# Designing an antibody Fv against an archaeal DUF2958 domain-containing protein

Target sequence: MSRKFCDLSSKDLALLPALTFDHSCIGQEIIFMHLYNKKGMNWYLAEYGPISKRFFGFFENKTDGLTSGQCRYEEILAWAKKGPDWEPLIDESWRPVAAGEIPILVEYIKLMILQPDLT

Starting Fv, with each chain numbered sequentially: VH: EVQLQQSGPELVKPGASVKISCKASGYFFSNLLIHWVKQSHGKSLEWVGYTDDLRNKIGYNQKFKSKATLTLDNSSRTAYMELRSLTSEDSAVYYCVRQILTLKHWGRFYWGQGTTLTVSS VL: DIKMTQSPSSMYASLGERVTITCKASQGVSDYLSWFQQKPGKSPKTLIYRTSNLADGVPSRFSGSGSGQDYSLTISSLEYEDMGIYYCLQNYKKPLTFGAGTKLELK

A model of the two together, with the target as the first chain:
């Protein structure tokens, strides 16, 4: 069965490139890791800063749908405290792929790309 | 839920500078996109500019480009607006406004409580 | 700059009355149009975003419509708590620009 997020080693995390701070081309980000839980949350992780212990990626829940940004390693870990159905699990079948090639991210990415540059 | 907490009222003399803060809470998965808005005499609303955390961008209304400096501290999730060379025309209520970038709430705006600036000789 | 012309500047209305406030942009804003309500001494509150989407916690008597340059906010049956000033905002092009406001008072 799938490993828990809490079982990831530093070696596993080292497969993700370091954090960057300009994501104007967000659809070109490579998603190296996918996490999920039984409550319909998904984490699509692209980058990891081992010093700051922060990921950059895409995140989904039922209330807000998809978004992107940073989240802390500890914040992902803490979901398990809500109960066994909330525990983040590693998608062991996942293979690295560009965010823009993942169908469930496409609507969000289109909004980000087409947002007027007034902001 | 999303909340924006601004720093308290300011009473300052002409020629001085002031820095107003805006701390965001709520959607910890999403980036900060913070706009600043000036309201003069409880009436007209004017956009000052914005900071975009995700794209590492800052933009200004040309009218305010020489008056305001916008910054963002991602680690404390706090946006700042500094107003310089203050005159009585800068007396107003200033709001920070968060624009939401989650798929289901795309384009919603949440307003801070406002910071009253009074520039008096 | 996109000029937002809001009408009327003020109005009186009775409880239960249907109220319509309009906002005309000097060029098309592609549905990037929001409506806010502001009560005396308070910050604005979002009512409608992207032309017709009702913000959380806003009563269903509020609705938004329009396209291109012409947009409307409608209150289907006026309530006492609906008194205040209403603003439109375009966020299609910088600088973002607001309407001058519509003051809604009880008749």
């Amino acid at each position: 069965m799938s490993r828990k997020f809490c079982d990831l080693s530093s070696k596993d995390l080292a497969l993700l490139p370091a954090l960057t701070f300009d994501h104007s081309c967000i659809g070109q980000e490579i998603i190296f890791m996918h996490l999920y839980n039984k409550k319909g949350m998904n984490w699509y992780l692209a980058e990891y800063g081992p010093i700051s212990k922060r990921f950059f990626g895409f995140f989904e829940n039922k209330t807000d749908g998809l978004t992107s940004g940073q989240c802390r390693y500890e914040e992902i870990l803490a979901w398990a405290k809500k109960g066994p159905d909330w525990e983040p699990l590693i998608d062991e079948s996942w293979r690295p792929v560009a965010a823009g090639e993942i169908p469930i991210l496409v609507e969000y990415i289109k909004l980000m790309i087409l947002q007027p540059d007034l902001t | 839920e999303v909340q924006l907490q601004q720093s308290g009222p300011e009473l300052v003399k002409p020629g001085a500078s002031v820095k107003i803060s805006c701390k965001a809470s709520g959607y910890f998965f999403s980036n900060l996109l913070i706009h600043w808005v000036k309201q003069s005499h409880g009436k007209s609303l004017e956009w000052v500019g914005y900071t975009d955390d995700l794209r590492n961008k800052i933009g200004y209304n040309q009218k305010f480009k020489s008056k305001a400096t916008l910054t963002l501290d991602n680690s404390s999730r706090t946006a700042y607006m500094e107003l310089r060379s203050l005159t009585s025309e800068d007396s107003a209520v200033y709001y920070c406004v968060r624009q939401i970038l989650t798929l289901k709430h795309w384009g919603r705006f949440y307003w801070g409580q406002g910071t009253t600036l009074t520039v008096s000789s | 700059d996109i000029k937002m012309t809001q009408s009327p500047s003020s109005m009186y209305a009775s409880l239960g009355e249907r109220v319509t406030i309009t906002c005309k942009a000097s060029q098309g804003v592609s549905d990037y149009l929001s409506w806010f309500q502001q009560k005396p001494g308070k910050s604005p509150k979002t009512l409608i975003y992207r032309t017709s989407n009702l913000a959380d916690g806003v009563p269903s008597r509020f609705s938004g419509s329009g396209s291109g340059q012409d947009y409307s906010l409608t209150i289907s049956s006026l309530e006492y708590e609906d008194m205040g000033i209403y603003y439109c905002l375009q966020n299609y092009k910088k600088p973002l620009t607001f309407g001058a406001g519509t003051k809604l008072e009880l008749k």

All structures and changes in binding described here come from computation, and no measurement has confirmed them.

## CDR-H3 and neighbouring loops

Say we engineer heavy K104->S into the binder: gain, loss or no real change? A large predicted loss, so the starting design remains the incumbent. The lysine hydrogen-bonds to the backbone of target K62 and D64 and lies against D64 and G65. Serine yields no reliable model of the complex, suggesting that this target loop needs a longer side chain.

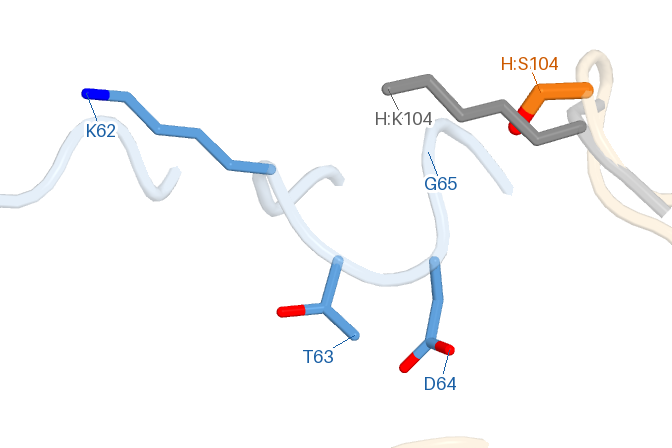
Heavy K104->S beside target K62 to G65, with the old side chain gray, the new one orange and target residues blue. Each close-up shows one of several predicted models, with close polar atoms joined by dashes; a bond that most other predictions lack is treated as absent in the text.

How should heavy L101->N rank against the incumbent? Above it in predicted binding, and the mutation is kept. Both residues hydrogen-bond through their backbone to target T67, so that contact explains little. Elsewhere, heavy F29 gains packing on target G57, F58 and Q70, while heavy N31 and H105 lose hydrogen bonds. The benefit may be indirect.

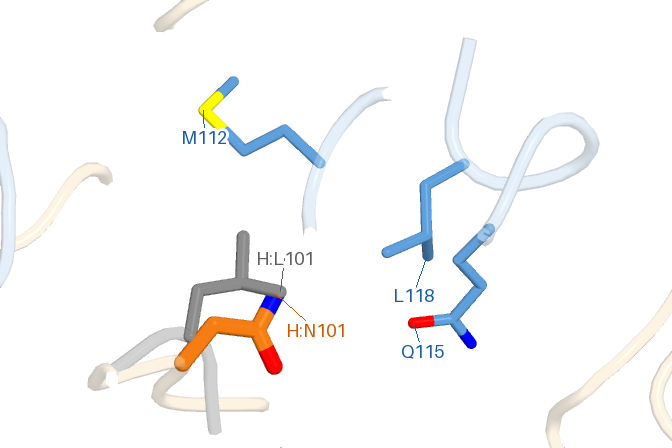
Heavy L101->N with target M112, Q115 and L118.

Does heavy R55->S/light Y32->Q improve or worsen binding? The prediction worsens, and the pair is dropped. The CDR-H2 arginine hydrogen-bonds to the backbone of target M112, whereas serine holds no lasting contact. The CDR-L1 tyrosine rests on target Q115, which glutamine only grazes. Either loss could be responsible.

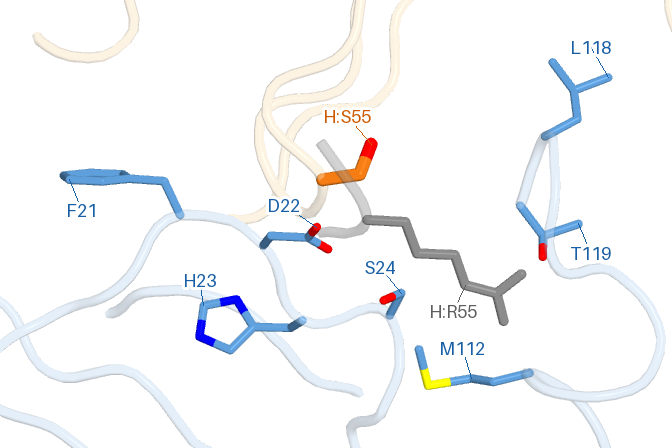
Heavy R55->S with target F21 to S24, M112, L118 and T119.

If heavy L103->T were built, would it beat the incumbent? Probably not: they are predicted to be about even, so the incumbent stays. Threonine gives up leucine's backbone bond with target D64, but adds a hydrogen bond to the backbone of L66 and still packs against L66, E107 and Y108. The exchanges seem to balance.

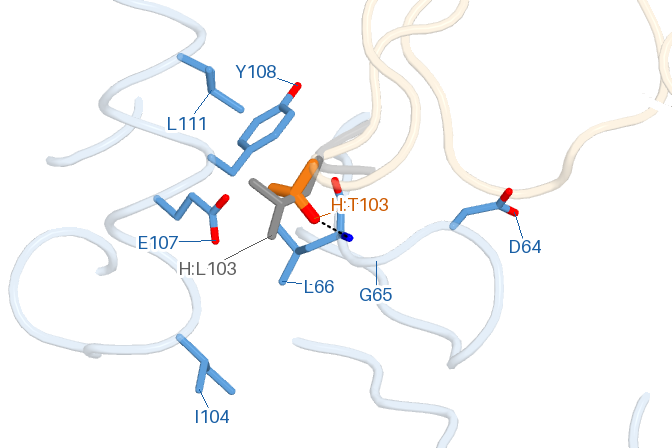
Heavy L103->T with target D64 to L66, Y108 and L111.

Is heavy N101->L/L103->K a favourable change? No, predicted binding falls sharply, no dependable pose emerges, and the pair is discarded. Position 101 merely reverts to the starting residue, which did dock, so suspicion falls on lysine. Its charge probably suits the space between target L66 and Y108 poorly.

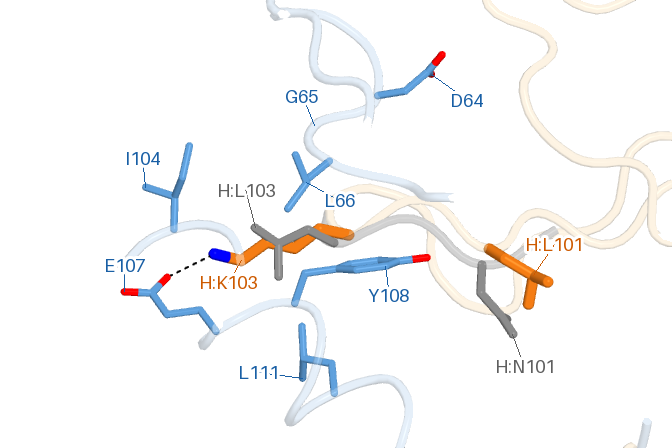
Heavy N101->L/L103->K with target L66, E107, Y108 and L111.

## CDR-H1 and the other heavy loops

Does heavy Y27->D/S30->K strengthen binding? No, the prediction stays about the same, and neither mutation is kept. Aspartate loses tyrosine's hydrogen bond and packing with target D64, whose charge it shares. Lysine reaches beyond the serine, packing on target F59 and G69 to C71 and forming a salt bridge with E75. Gain and loss may cancel.

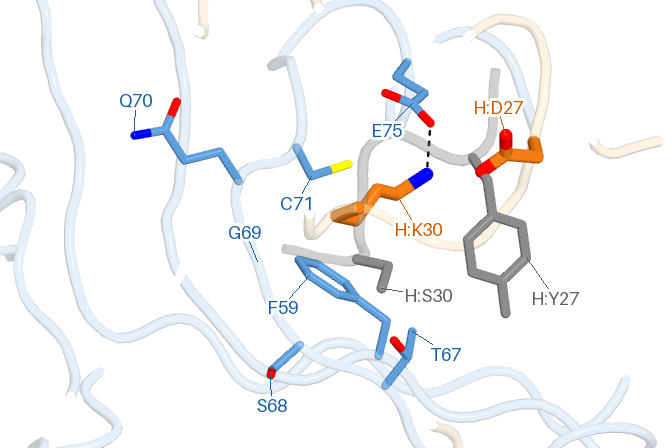
Heavy Y27->D/S30->K with target F59, T67 to C71 and E75.

Say we introduce heavy S30->N/L54->A: does binding rise, fall or hold? It is predicted to fall steeply, so the incumbent stands. Leucine packs against target H23, F56 and M112 and forms a backbone bond with H23; alanine keeps none of this. Position 30 makes only glancing contact either way. Lost hydrophobic packing is a plausible cause, though this step cannot separate the mutations.

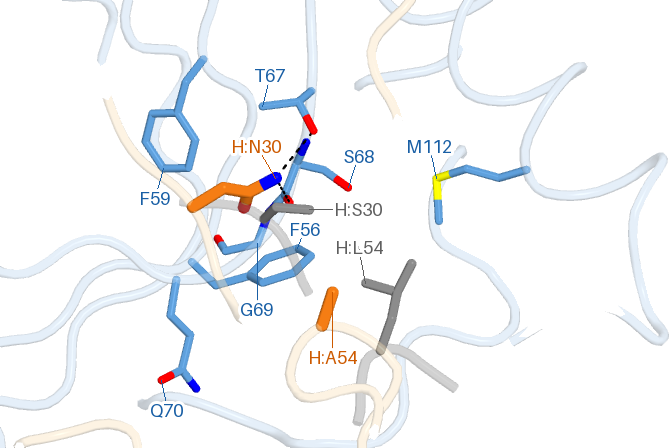
Heavy S30->N/L54->A with target F56, F59, T67 to Q70 and M112.

Where should heavy F28->T/L33->Y rank? Above the incumbent, by prediction, and both mutations carry forward. Threonine keeps phenylalanine's contact with target E75 and adds C71. Tyrosine brushes target Q115 and L118, where leucine had no stable contact. Heavy F29 also gains a backbone bond with target S68 and packing on I76, so CDR-H1 may sit better, but the credit belongs to the pair.

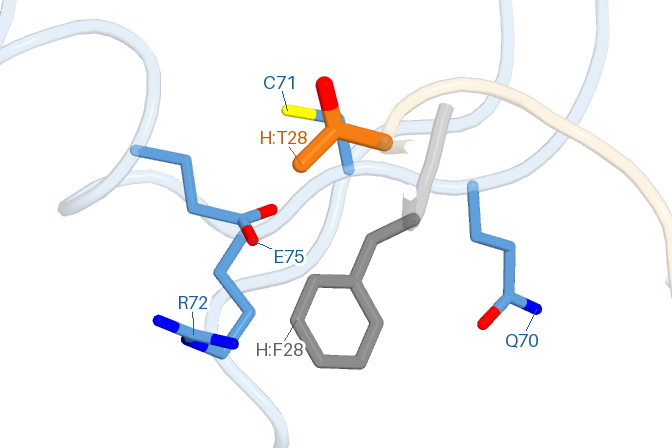
Heavy F28->T with target Q70, C71, R72 and E75.

Can you tell whether heavy D53->Y/W106->S helps or harms? It harms predicted binding greatly, leaves no credible pose and is rejected. Aspartate only skims target F21, but tryptophan spreads across Y108, L111, M112 and Q115. Serine could hardly cover that largely hydrophobic surface, although the bulky new tyrosine may also interfere.

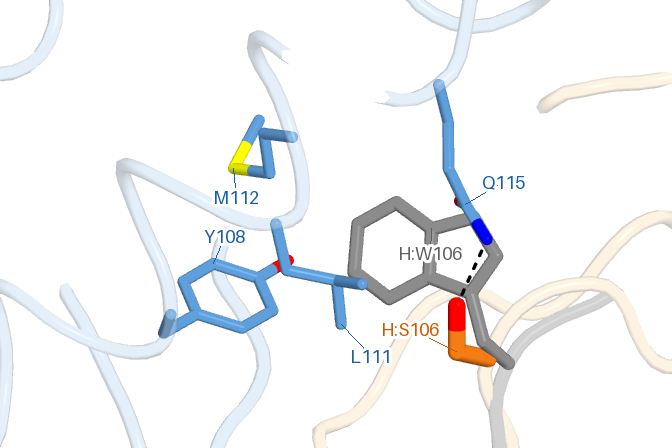
Heavy W106->S with target Y108, L111, M112 and Q115.

Would heavy F29->Y/D53->E outdo the incumbent? Probably not: the prediction is a near tie, and nothing is carried forward. Phenylalanine nestles among target W43, L45, G57 to F59, C71 and I76. Tyrosine retains the packing on F59 and C71 and hydrogen-bonds to W79, while heavy T28 and S30 gain hydrogen bonds that may compensate. Position 53 still only skims target F21.

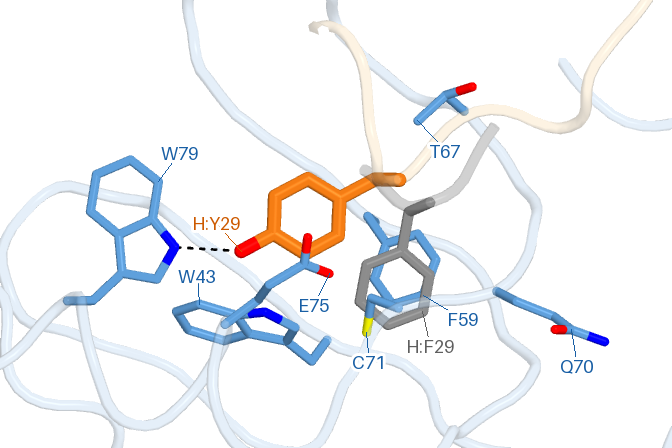
Heavy F29->Y with target W43, F59, C71, E75 and W79.

## CDR-L3 and the heavy-chain contacts

Could light K94->G be favourable? It is predicted to be neutral, and the incumbent stays. Lysine packs on target L118 and T119 and hydrogen-bonds to the backbone of T119, while glycine scarcely reaches L118. These contacts at the end of the target chain apparently contribute little.

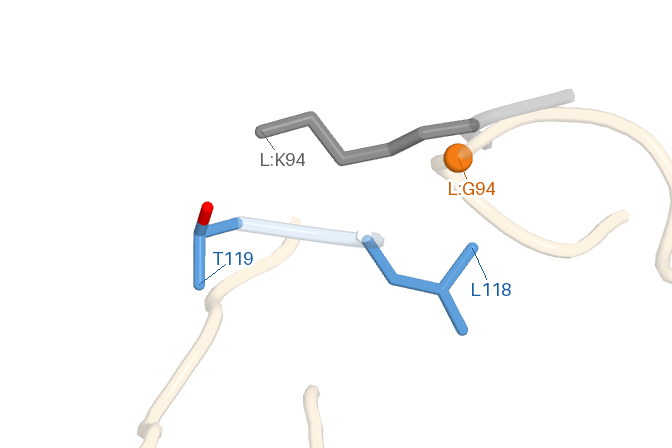
Light K94->G with target L118 and T119.

Does heavy N56->E tighten binding? No, modelled binding gets weaker, so asparagine is retained. It lies against target D22, whereas glutamate shifts to F21, perhaps repelled by the like charge. Heavy F29 also loses its backbone bonds with target T67, S68 and Q70.

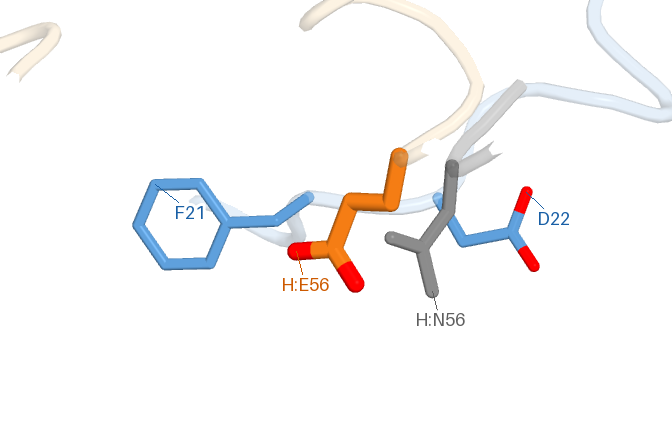
Heavy N56->E with target F21 and D22.

Suppose we make heavy S30->G/light Y92->F: gain, loss or neither? A large predicted loss, and the pair is set aside. Both positions touch the target only lightly, before and after, so their own contacts do not explain it. Heavy F29 loses packing on target L45 and backbone bonds with T67 and S68, which may reflect glycine loosening CDR-H1.

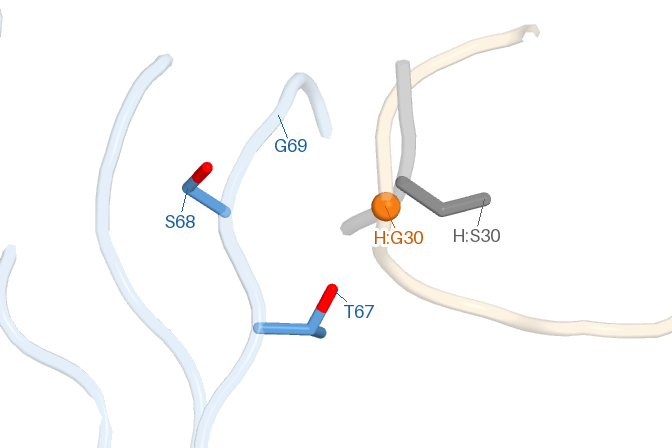
Heavy S30->G with target T67, S68 and G69.

How does heavy Y27->L/L103->T compare with the incumbent? It is predicted to bind better and takes its place. Leucine keeps tyrosine's packing on target D64 without the hydrogen bond, and threonine again bonds to the backbone of target L66. Heavy T28 and S30 gain hydrogen bonds to target E75 and T67. L103->T was neutral alone in an earlier background, so the gain may come from position 27 or from the combination.

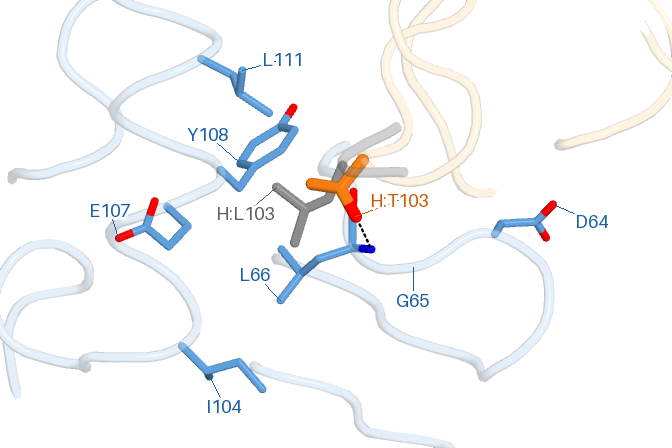
Heavy L103->T with target D64 to L66, E107 and Y108.

## The whole interface

The best design overall carries heavy Y27->L/F28->T/L33->Y/L101->N/L103->T and is predicted to bind far better than the starting Fv, with a confidently modelled interface.

Final sequence: VH: EVQLQQSGPELVKPGASVKISCKASGLTFSNLYIHWVKQSHGKSLEWVGYTDDLRNKIGYNQKFKSKATLTLDNSSRTAYMELRSLTSEDSAVYYCVRQINTTKHWGRFYWGQGTTLTVSS VL: DIKMTQSPSSMYASLGERVTITCKASQGVSDYLSWFQQKPGKSPKTLIYRTSNLADGVPSRFSGSGSGQDYSLTISSLEYEDMGIYYCLQNYKKPLTFGAGTKLELK

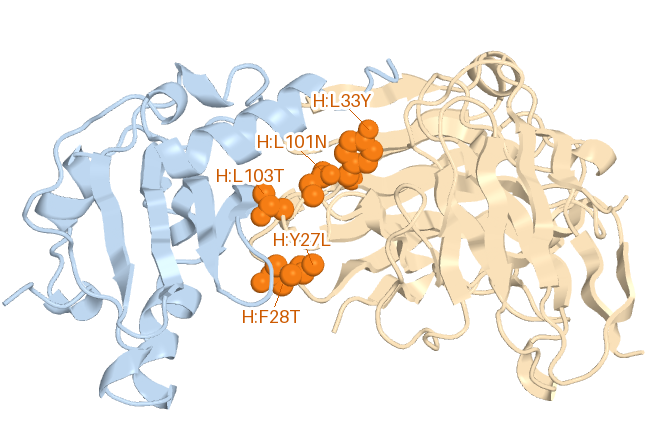
The final complex, with the target pale blue, the binder pale orange and side chains that differ from the start as orange spheres.

The predictions favor a CDR-H3 that hydrogen-bonds along target K62 to T67, with lysine at heavy 104, asparagine at 101 and threonine or leucine at 103. They also favor hydrophobic cover, chiefly on evidence from paired mutations: heavy W106 over target Y108, L111 and M112, heavy L54 against target F56 and M112, and an aromatic ring at heavy 29 against target F59. Heavy L27 with T103, and T28 with Y33, are favored as pairs, while light 94 is tolerant.

The predictions argue against serine at heavy 104 and glutamate at heavy 56, near target D22. More tentatively, they disfavor lysine at heavy 103, glycine or asparagine at heavy 30, small residues at heavy 54 or 106, and giving up heavy R55 and light Y32 together.